# Designing a minibinder for 7,8-dihydroneopterin aldolase

The target is 7,8-dihydroneopterin aldolase from a flowering plant: MAGDGDEERPAMGGDKLILRGLQFHGFHGVKQEEKKLGQKFVVDVDAWMDLAAAGDSDDISHTVSYTDIYRIAKGVVEGPSRNLLESVAQSIAGTTLLEFPQISGVRVKVGKPHVAVQGVVDYLGVEILRRRQA

The starting binder has 83 residues: GMTEKEKIKRLFELAEELKAIFKALVAAGNESEELFEEARKVIKELVELLDEIEDEEAIEAFKKKNAPAFLDDDFFRNFNRAI

The predicted pose of the binder on its target:
């Protein structure tokens, strides 16, 4: 009983839906070239929800389709320009929680994969965790 | 100066020019400072035209047409190096 829960962030545990490597052309950023011409963004989403009922019933109404979560991410990243990746990530997480009461928490990672240039940086971005709470 | 229609035509032409420059950069091993400087000049003019053009449907068409290029790894890589 001693241990992890007392000293660590509240655990996100249990079943989850997983989306990885979603790629979109978006216009987020503070530089004019970013706002006007856009960039590639890569999004990962984890959505925690109980999957036991869907697993037992094989009934799509007992789960959330990854296609619906994809559509949310696409709508935010390809939507109106935001200055900060934090705002992009927040909007994806917040919209997902709002639309799907079955989801108890969402992790969103949004970033720009850098390509090999002098002084290579493989990735820069943000990762946020949002829970259904008061 | 240029009419709105001429600006829109120039915008689409510059995007094709940028794609050609980055293709040449890939062929040259991605190390040509001359080609990067050419790309930066084209990017600057693209930004200026996008600030000037008022036809929002034309801007949306431009963005839609060119989105696949930005998803291409070589294009994205060189675009990021240029800006």
């Amino acid at each position: 009983m001693a241990g992890d829960g007392d000293e660590e962030r509240p655990a996100m545990g249990g079943d989850k839906l997983i989306l990885r490597g979603l790629q979109f052309h978006g216009f987020h950023g503070v530089k004019q070239e970013e706002k006007k011409l856009g960039q590639k963004f890569v999004v990962d989403v984890d959505a925690w929800m109980d999957l036991a009922a869907a697993g037992d019933s094989d009934d799509i109404s007992h789960t959330v389709s990854y296609t619906d979560i994809y559509r949310i991410a696409k709508g935010v990243v390809e939507g109106p320009s935001r200055n900060l990746l934090e705002s992009v990530a927040q909007s994806i997480a917040g919209t997902t929680l709002l639309e799907f009461p079955q989801i108890s928490g969402v992790r969103v990672k949004v970033g720009k994969p850098h390509v090999a240039v002098q002084g290579v940086v493989d990735y820069l971005g943000v990762e946020i965790l949002r829970r259904r709470q008061a | 100066g240029m009419t709105e229609k001429e600006k829109i035509k120039r915008l689409f032409e510059l995007a094709e020019e940028l794609k050609a420059i980055f293709k040449a950069l890939v062929a040259a091993g991605n190390e040509s400072e001359e080609l990067f400087e050419e790309a930066r000049k084209v990017i600057k003019e693209l930004v200026e035209l996008l600030d000037e053009i008022e036809d929002e449907e034309a801007i949306e068409a431009f963005k839609k047409k060119n989105a696949p290029a930005f998803l291409d790894d070589d294009f994205f890589r060189n675009f990021n190096r240029a800006i």

The site centres on a short target helix carrying Glu33, Lys36 and Leu37. Around it lie Phe27 in a loop, the strand residues His25, Gln39, Lys40 and Pro113, and another loop beginning at His114. The binder faces this surface with helices 2, 3 and 4.

All structures and binding effects here are computed, not measured. Each step makes replacements in the parent, the best design so far, and is compared with it.

Step 1. After Leu46→Tyr and Arg77→Gln, the predicted affinity for the target is lower. In the parent, Leu46 on helix 2 rests against target Leu37, while Arg77 on helix 4 only grazes target Val115 and Val117. The variant has no reliable modelled pose, so its contacts cannot explain the loss. The starting design remains the parent.

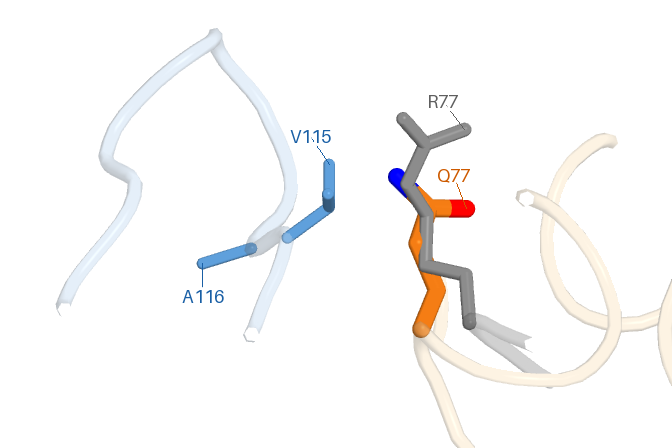
Arg77→Gln near target Val115 and Ala116, with the old side chain gray, the new one orange and target residues blue. Dashes in these pictures mark polar contacts in a single prediction; the discussion ignores those that don't recur across predictions.

Step 2. Carrying Phe70→Leu and Arg81→Gly, the binder is predicted to bind less well than the parent. Phe70 on helix 3 covers target His25, Leu37 and Gly38, whereas Arg81 on helix 4 hardly reaches target Ala116. Losing the ring may matter, and glycine can loosen a helix, but the variant's placement is too uncertain to tell.

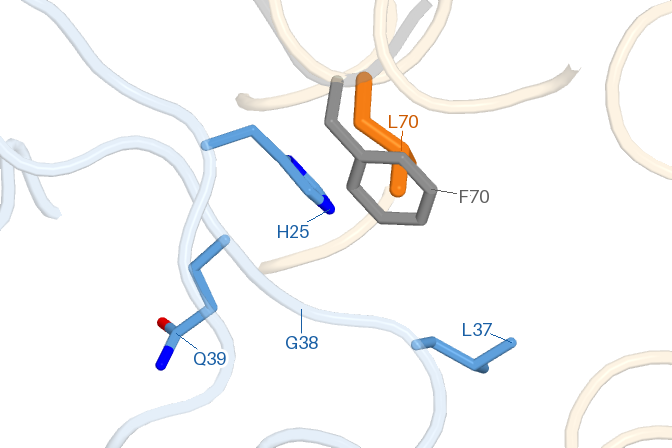
Phe70→Leu beside target His25, Leu37, Gly38 and Gln39.

Step 3. The Asp51→Glu and Phe76→Gln variant is predicted to bind the target better. On helix 4, Phe76 lies against target Gln39, Lys40 and Pro113. Glutamine trades the proline contact for target His114 and hydrogen-bonds to the Lys40 backbone, which a phenyl ring cannot do. Binder Arg77 and Asn80 also gain hydrogen bonds to His114. These additions may outweigh the salt bridge to target Lys36 lost at position 51 on helix 2. Both replacements are carried forward.

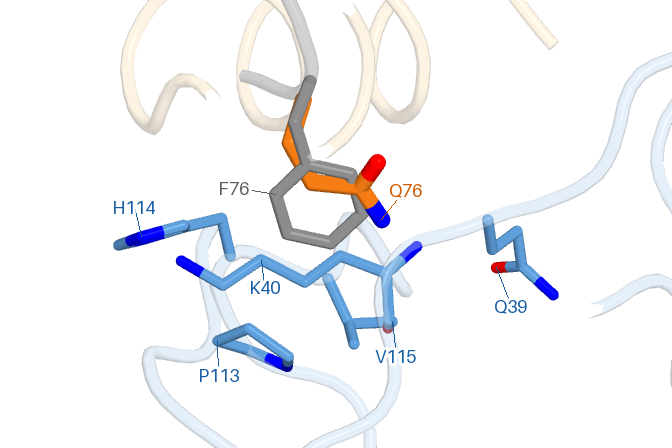
Phe76→Gln among target Gln39, Lys40, Pro113 and His114.

Step 4. After Ala67→Pro and Leu71→Val, the computed affinity is lower. Both sit on helix 3. Pro67 still meets target His25, but Val71 gives up leucine's contacts with target Gln23, Phe24 and Lys40, including a backbone hydrogen bond. Binder Leu50 and Phe70 also leave target Leu37, suggesting that the shorter side chain or the helix-straining proline shifts the whole fit.

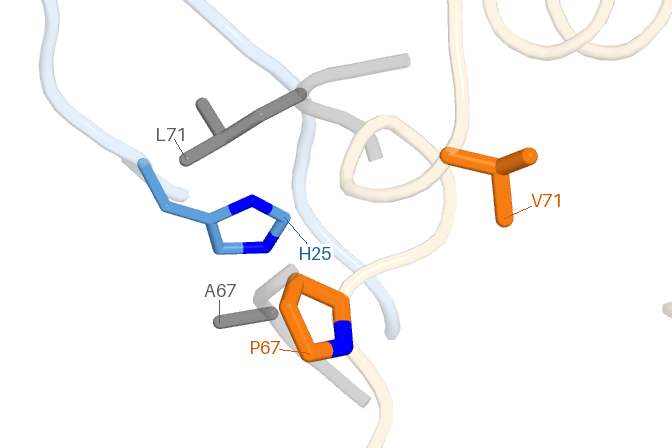
Leu71→Val and Ala67→Pro near target His25, with the old binder laid onto the new pose.

Step 5. Carrying Ala67→Asp and Phe70→Leu, the binder is severely impaired in predicted binding. Asp67 stays against target His25. Leu70 touches that histidine too, but no longer reaches target Leu37 or Gly38, and binder Leu71 loses target Gln23. The broad ring seems to bridge the target's strand and helix, though the new charge at 67 may share the blame.

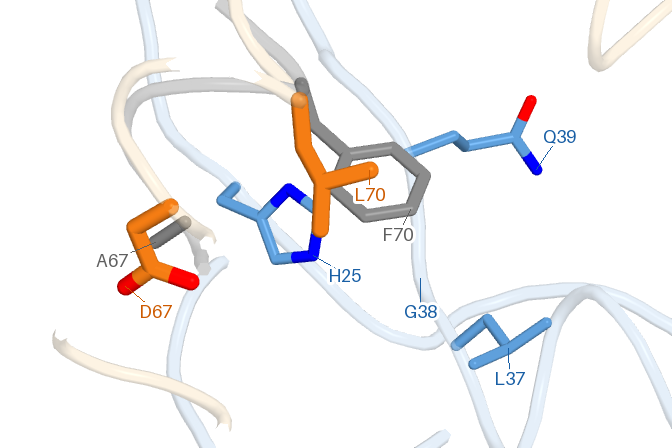
Phe70→Leu and Ala67→Asp with target His25, Leu37, Gly38 and Gln39.

Step 6. The Phe70→Leu and Gln76→Leu variant binds the target far worse in the model. Again, Leu70 keeps only target His25. Leu76 fits against target Gln39, Lys40 and Pro113, but has no amide to bond with the Lys40 backbone. Lost packing and lost hydrogen bonding could both contribute.

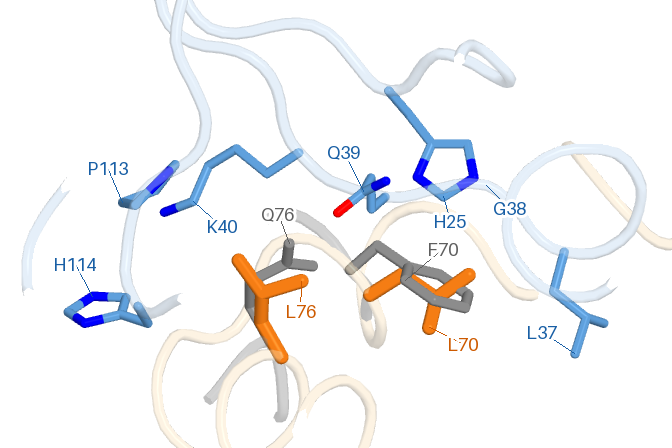
Phe70→Leu and Gln76→Leu facing target His25, Leu37, Lys40 and Pro113.

Step 7. After Leu50→Ile, Lys63→His and Phe79→Tyr, the predicted affinity is higher. Ile50 keeps leucine's contacts with target Lys36 and Leu37, and His63 on helix 3 stays against target Phe27. On helix 4, Tyr79 preserves the ring's contact with Leu37 and adds hydrogen bonds to the backbone of target Glu33 and Gly38. Its hydroxyl is a plausible source of the gain, although binder Val47 also reaches Leu37 and binder Glu51 now bonds to target Gln32. All three replacements enter the parent.

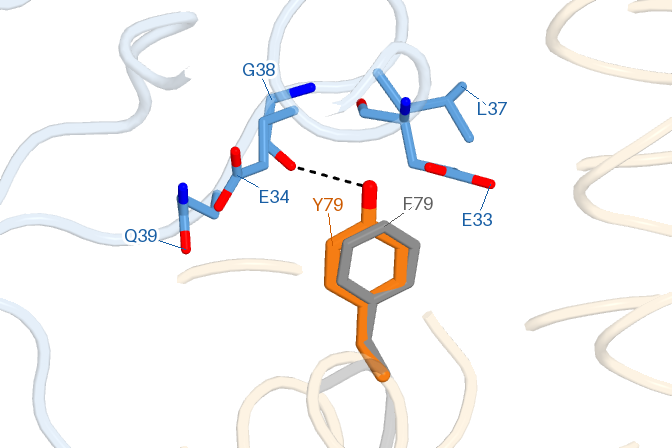
Phe79→Tyr beside target Glu33, Leu37 and Gly38.

Step 8. Carrying His63→Leu, Gln76→Tyr and Asn80→Thr, the binder is expected to bind much more weakly than the parent. Leu63 retains target Phe27, and Thr80 settles against target His114, which asparagine only brushes. Tyr76 bonds to the backbone of target Pro113 instead of Lys40, while binder Asp73 and Arg77 lose their hydrogen bonds to His114. The bulky ring may disturb this polar network.

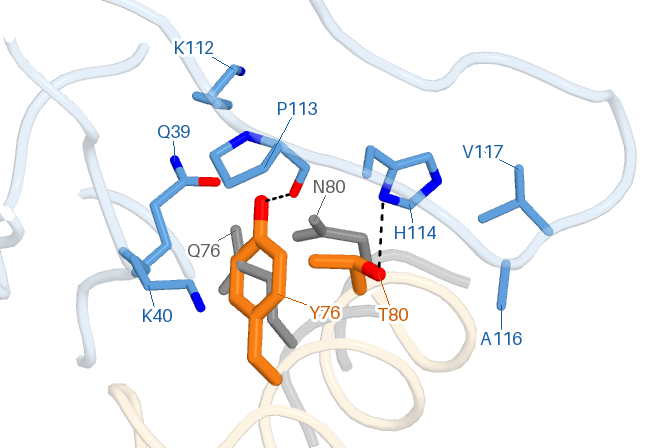
Gln76→Tyr and Asn80→Thr near target Gln39, Lys40, Pro113 and His114.

Step 9. The Asn78→Ala and Asn80→Gln variant is computed to bind the target better. On helix 4, the longer Gln80 turns glancing contacts into a hydrogen bond with target Gln39 and packing against target His114 and Val115. Binder Gln76 gains a bond to the backbone of target Pro113. Position 78 has no lasting target contact in either form, though alanine may steady the helix. This variant becomes the parent.

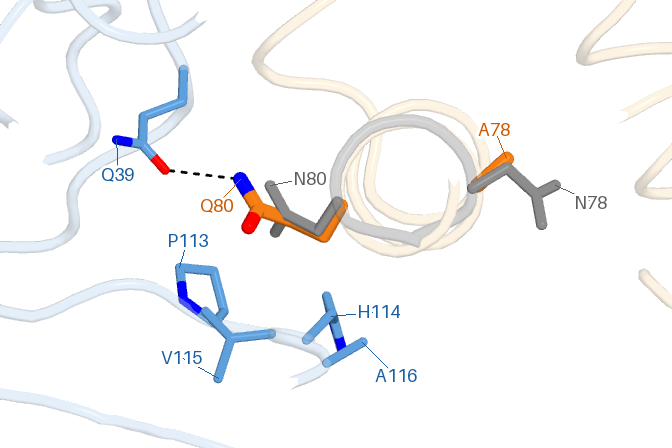
Asn80→Gln and Asn78→Ala with target Gln39, His114 and Val115.

Step 10. After Leu71→Tyr and Arg77→Ser, the modelled affinity is lower. Tyr71 keeps much of leucine's packing, but exchanges the hydrogen bond with target Lys40 for one to the backbone of target His25. Ser77 loses arginine's bond and packing with target His114, probably because it is too short. Binder Phe70 also slips off target Leu37, so the cost may be spread across the site.

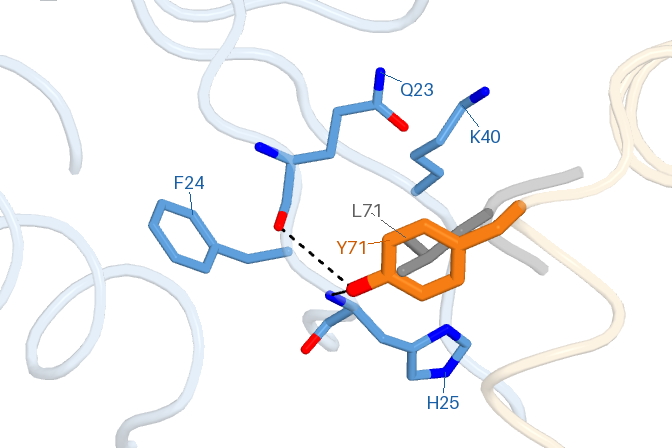
Leu71→Tyr against target Gln23, Phe24, His25 and Lys40.

Step 11. Carrying Leu46→Ile and Tyr79→Val, the binder is impaired in predicted binding. Ile46 only skims target Leu37, where leucine sits firmly. Val79 loses tyrosine's packing and its bonds to the backbone of target Glu33 and Gly38. With binder Val47 and Ile50 also leaving Leu37, the hydrophobic cradle around that residue appears to open.

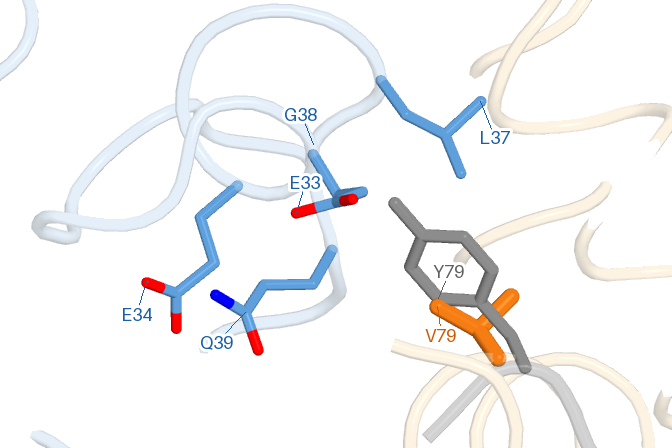
Tyr79→Val near target Glu33, Leu37 and Gly38.

Step 12. The Val47→Gln and Ile50→His variant is predicted to bind the target far worse. In the parent, both helix 2 residues touch target Lys36 and Leu37. Gln47 keeps only target Glu33, and His50 bonds to the Lys36 backbone but leaves Leu37. Binder Glu51 loses its bond to target Gln32 as well. Polar side chains seem poor partners for the target's leucine.

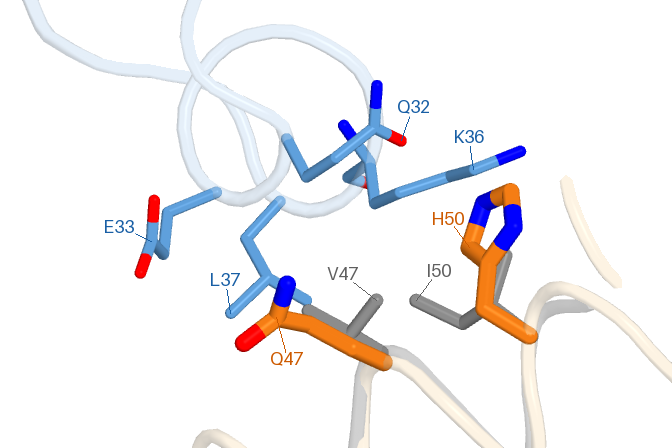
Val47→Gln and Ile50→His facing target Gln32, Glu33, Lys36 and Leu37.

Step 13. After Leu46→Ile, Ala67→Ile and Gln76→Met, the expected affinity is lower. Ile46 and Ile67 keep their respective partners, target Leu37 and His25. Met76 lies along target Gln39 and Lys40 without glutamine's hydrogen bonds to the backbone. That loss could explain the result, as could the retreat of binder Val47 and Ile50 from Leu37.

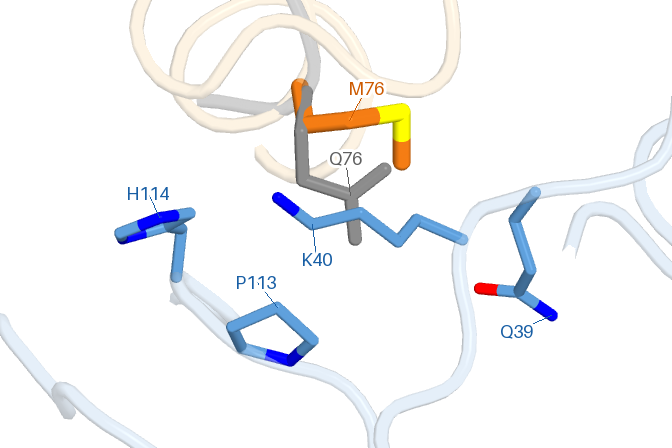
Gln76→Met among target Gln39, Lys40, Pro113 and His114.

Step 14. Carrying Ile50→Glu and Tyr79→Thr, the binder falls behind the parent in computed binding. Glu50 touches target Lys36 without forming a salt bridge and loses target Leu37. The small Thr79 makes only faint contacts in place of tyrosine's packing and hydrogen bonds. Binder Leu46, Val47 and Phe70 also part from Leu37, and a new contact from binder Leu18 apparently cannot compensate.

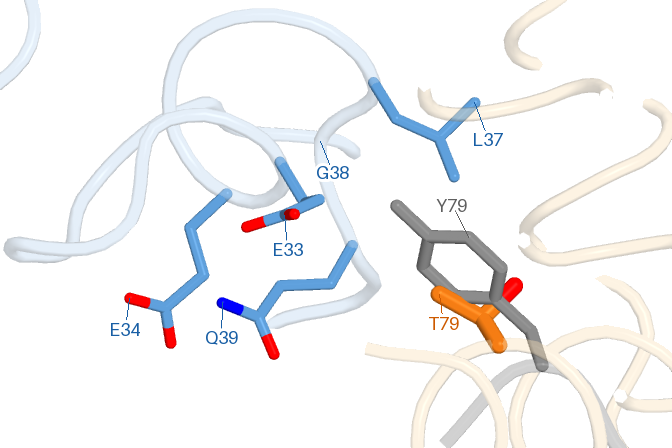
Tyr79→Thr beside target Glu33, Leu37, Gly38 and Gln39.

Step 15. The Ile50→Leu, Glu51→Asp and Lys64→Glu variant is predicted to bind about as well as the parent. Leu50 covers target Lys36 and Leu37 just as isoleucine does. Asp51 swaps a hydrogen bond with target Gln32 for a salt bridge with Lys36, seemingly an even trade. Position 64 on helix 3 has no stable target contact with either charge. The parent is retained.

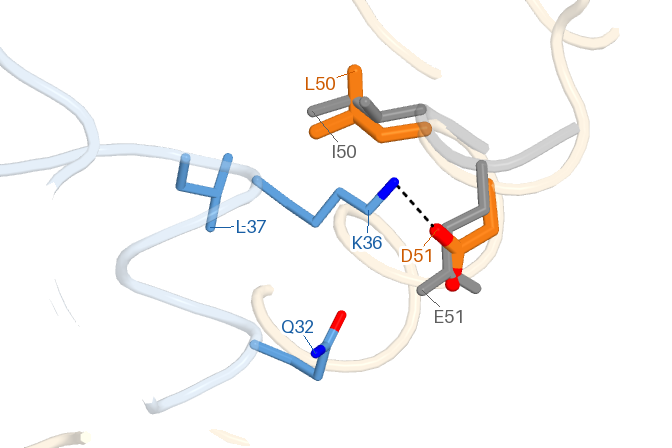
Ile50→Leu and Glu51→Asp near target Gln32, Lys36 and Leu37.

Step 16. After Ala67→Ser and Gln80→Ala, the predicted affinity is about the same. Ser67 adds a hydrogen bond to the existing contact with target His25. Ala80 loses the bond to target Gln39 and most packing with target His114 and Val115, while binder Gln76 lets go of target Pro113. The changes may cancel, or each may matter little. Neither replacement is kept.

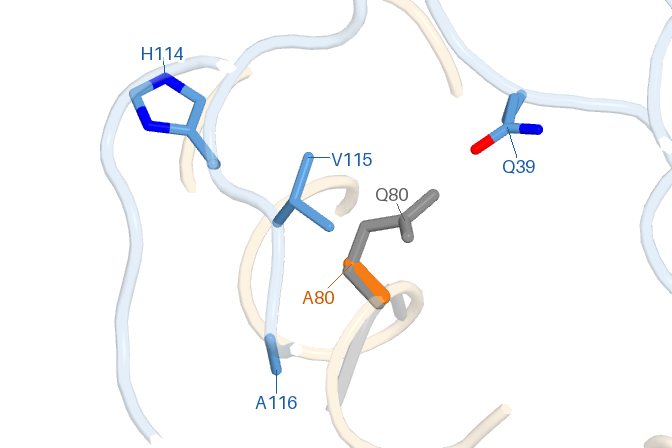
Gln80→Ala with target Gln39, His114, Val115 and Ala116.

Step 17. Carrying Ile50→Met, Ala67→Asp and Gln80→Val, the binder is impaired in modelled binding. Met50 retains target Lys36 and Leu37, and Asp67 gains a bond to target His25. Val80 keeps only target His114, and binder Gln76 loses target Pro113. Similar losses are tolerated in step 16, so the cause may lie elsewhere, perhaps in the charge at 67 or in binder Val47 losing Leu37.

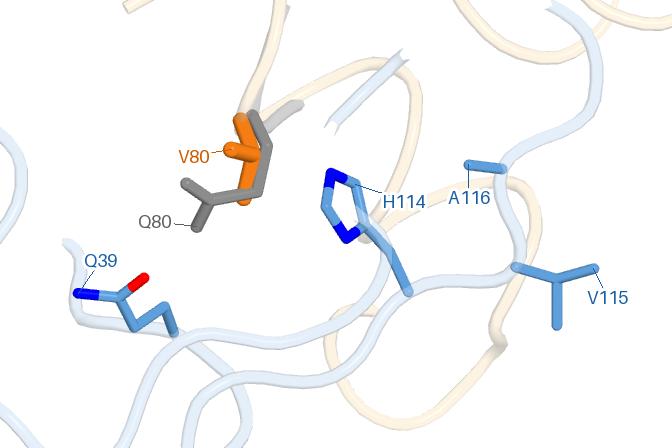
Gln80→Val with target Gln39, His114, Val115 and Ala116.

The best design is the parent made in step 9: GMTEKEKIKRLFELAEELKAIFKALVAAGNESEELFEEARKVIKELVELIEEIEDEEAIEAFHKKNAPAFLDDDFQRAYQRAI

It carries Leu50→Ile, Asp51→Glu, Lys63→His, Phe76→Gln, Asn78→Ala, Phe79→Tyr and Asn80→Gln. Its interface is modelled with confidence, and it is predicted to bind far better than the starting design.

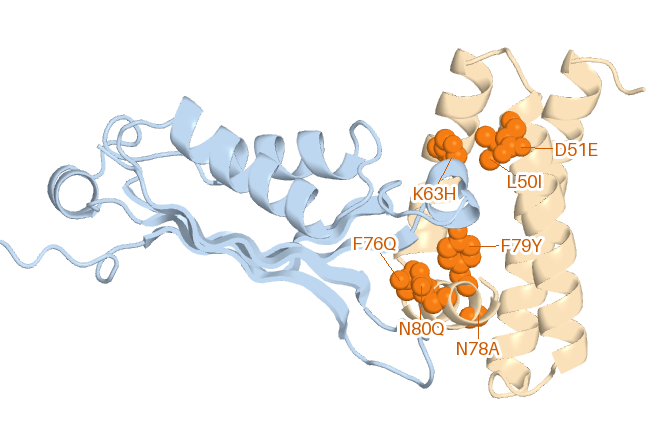
The final complex, with the target pale blue, the binder pale orange and side chains that differ from the start as orange spheres.

What does this target want? Because the replacements come in groups, individual roles are inferences. The predictions favor a hydrophobic cradle around target Leu37, built from binder Leu46, Val47, isoleucine or leucine at 50, and the rings of Phe70 and Tyr79. Binder Leu71 extends the packing onto the target's strands.

They also favor polar groups that reach the target's backbone: the hydroxyl of binder Tyr79 at Glu33 and Gly38, and the amide of binder Gln76 at Lys40. Binder Asp73 and Arg77 add hydrogen bonds to target His114. There is more freedom at binder position 51, where either acidic residue serves, and Gln80 can give way to alanine, at least alongside Ser67.

The predictions argue against polar residues at binder positions 47 and 50, smaller side chains in place of the rings at 70 and 79, and anything at 76 that gives up the bond to the target's Lys40 backbone. Position 67 looks safest when small and uncharged, as alanine or serine.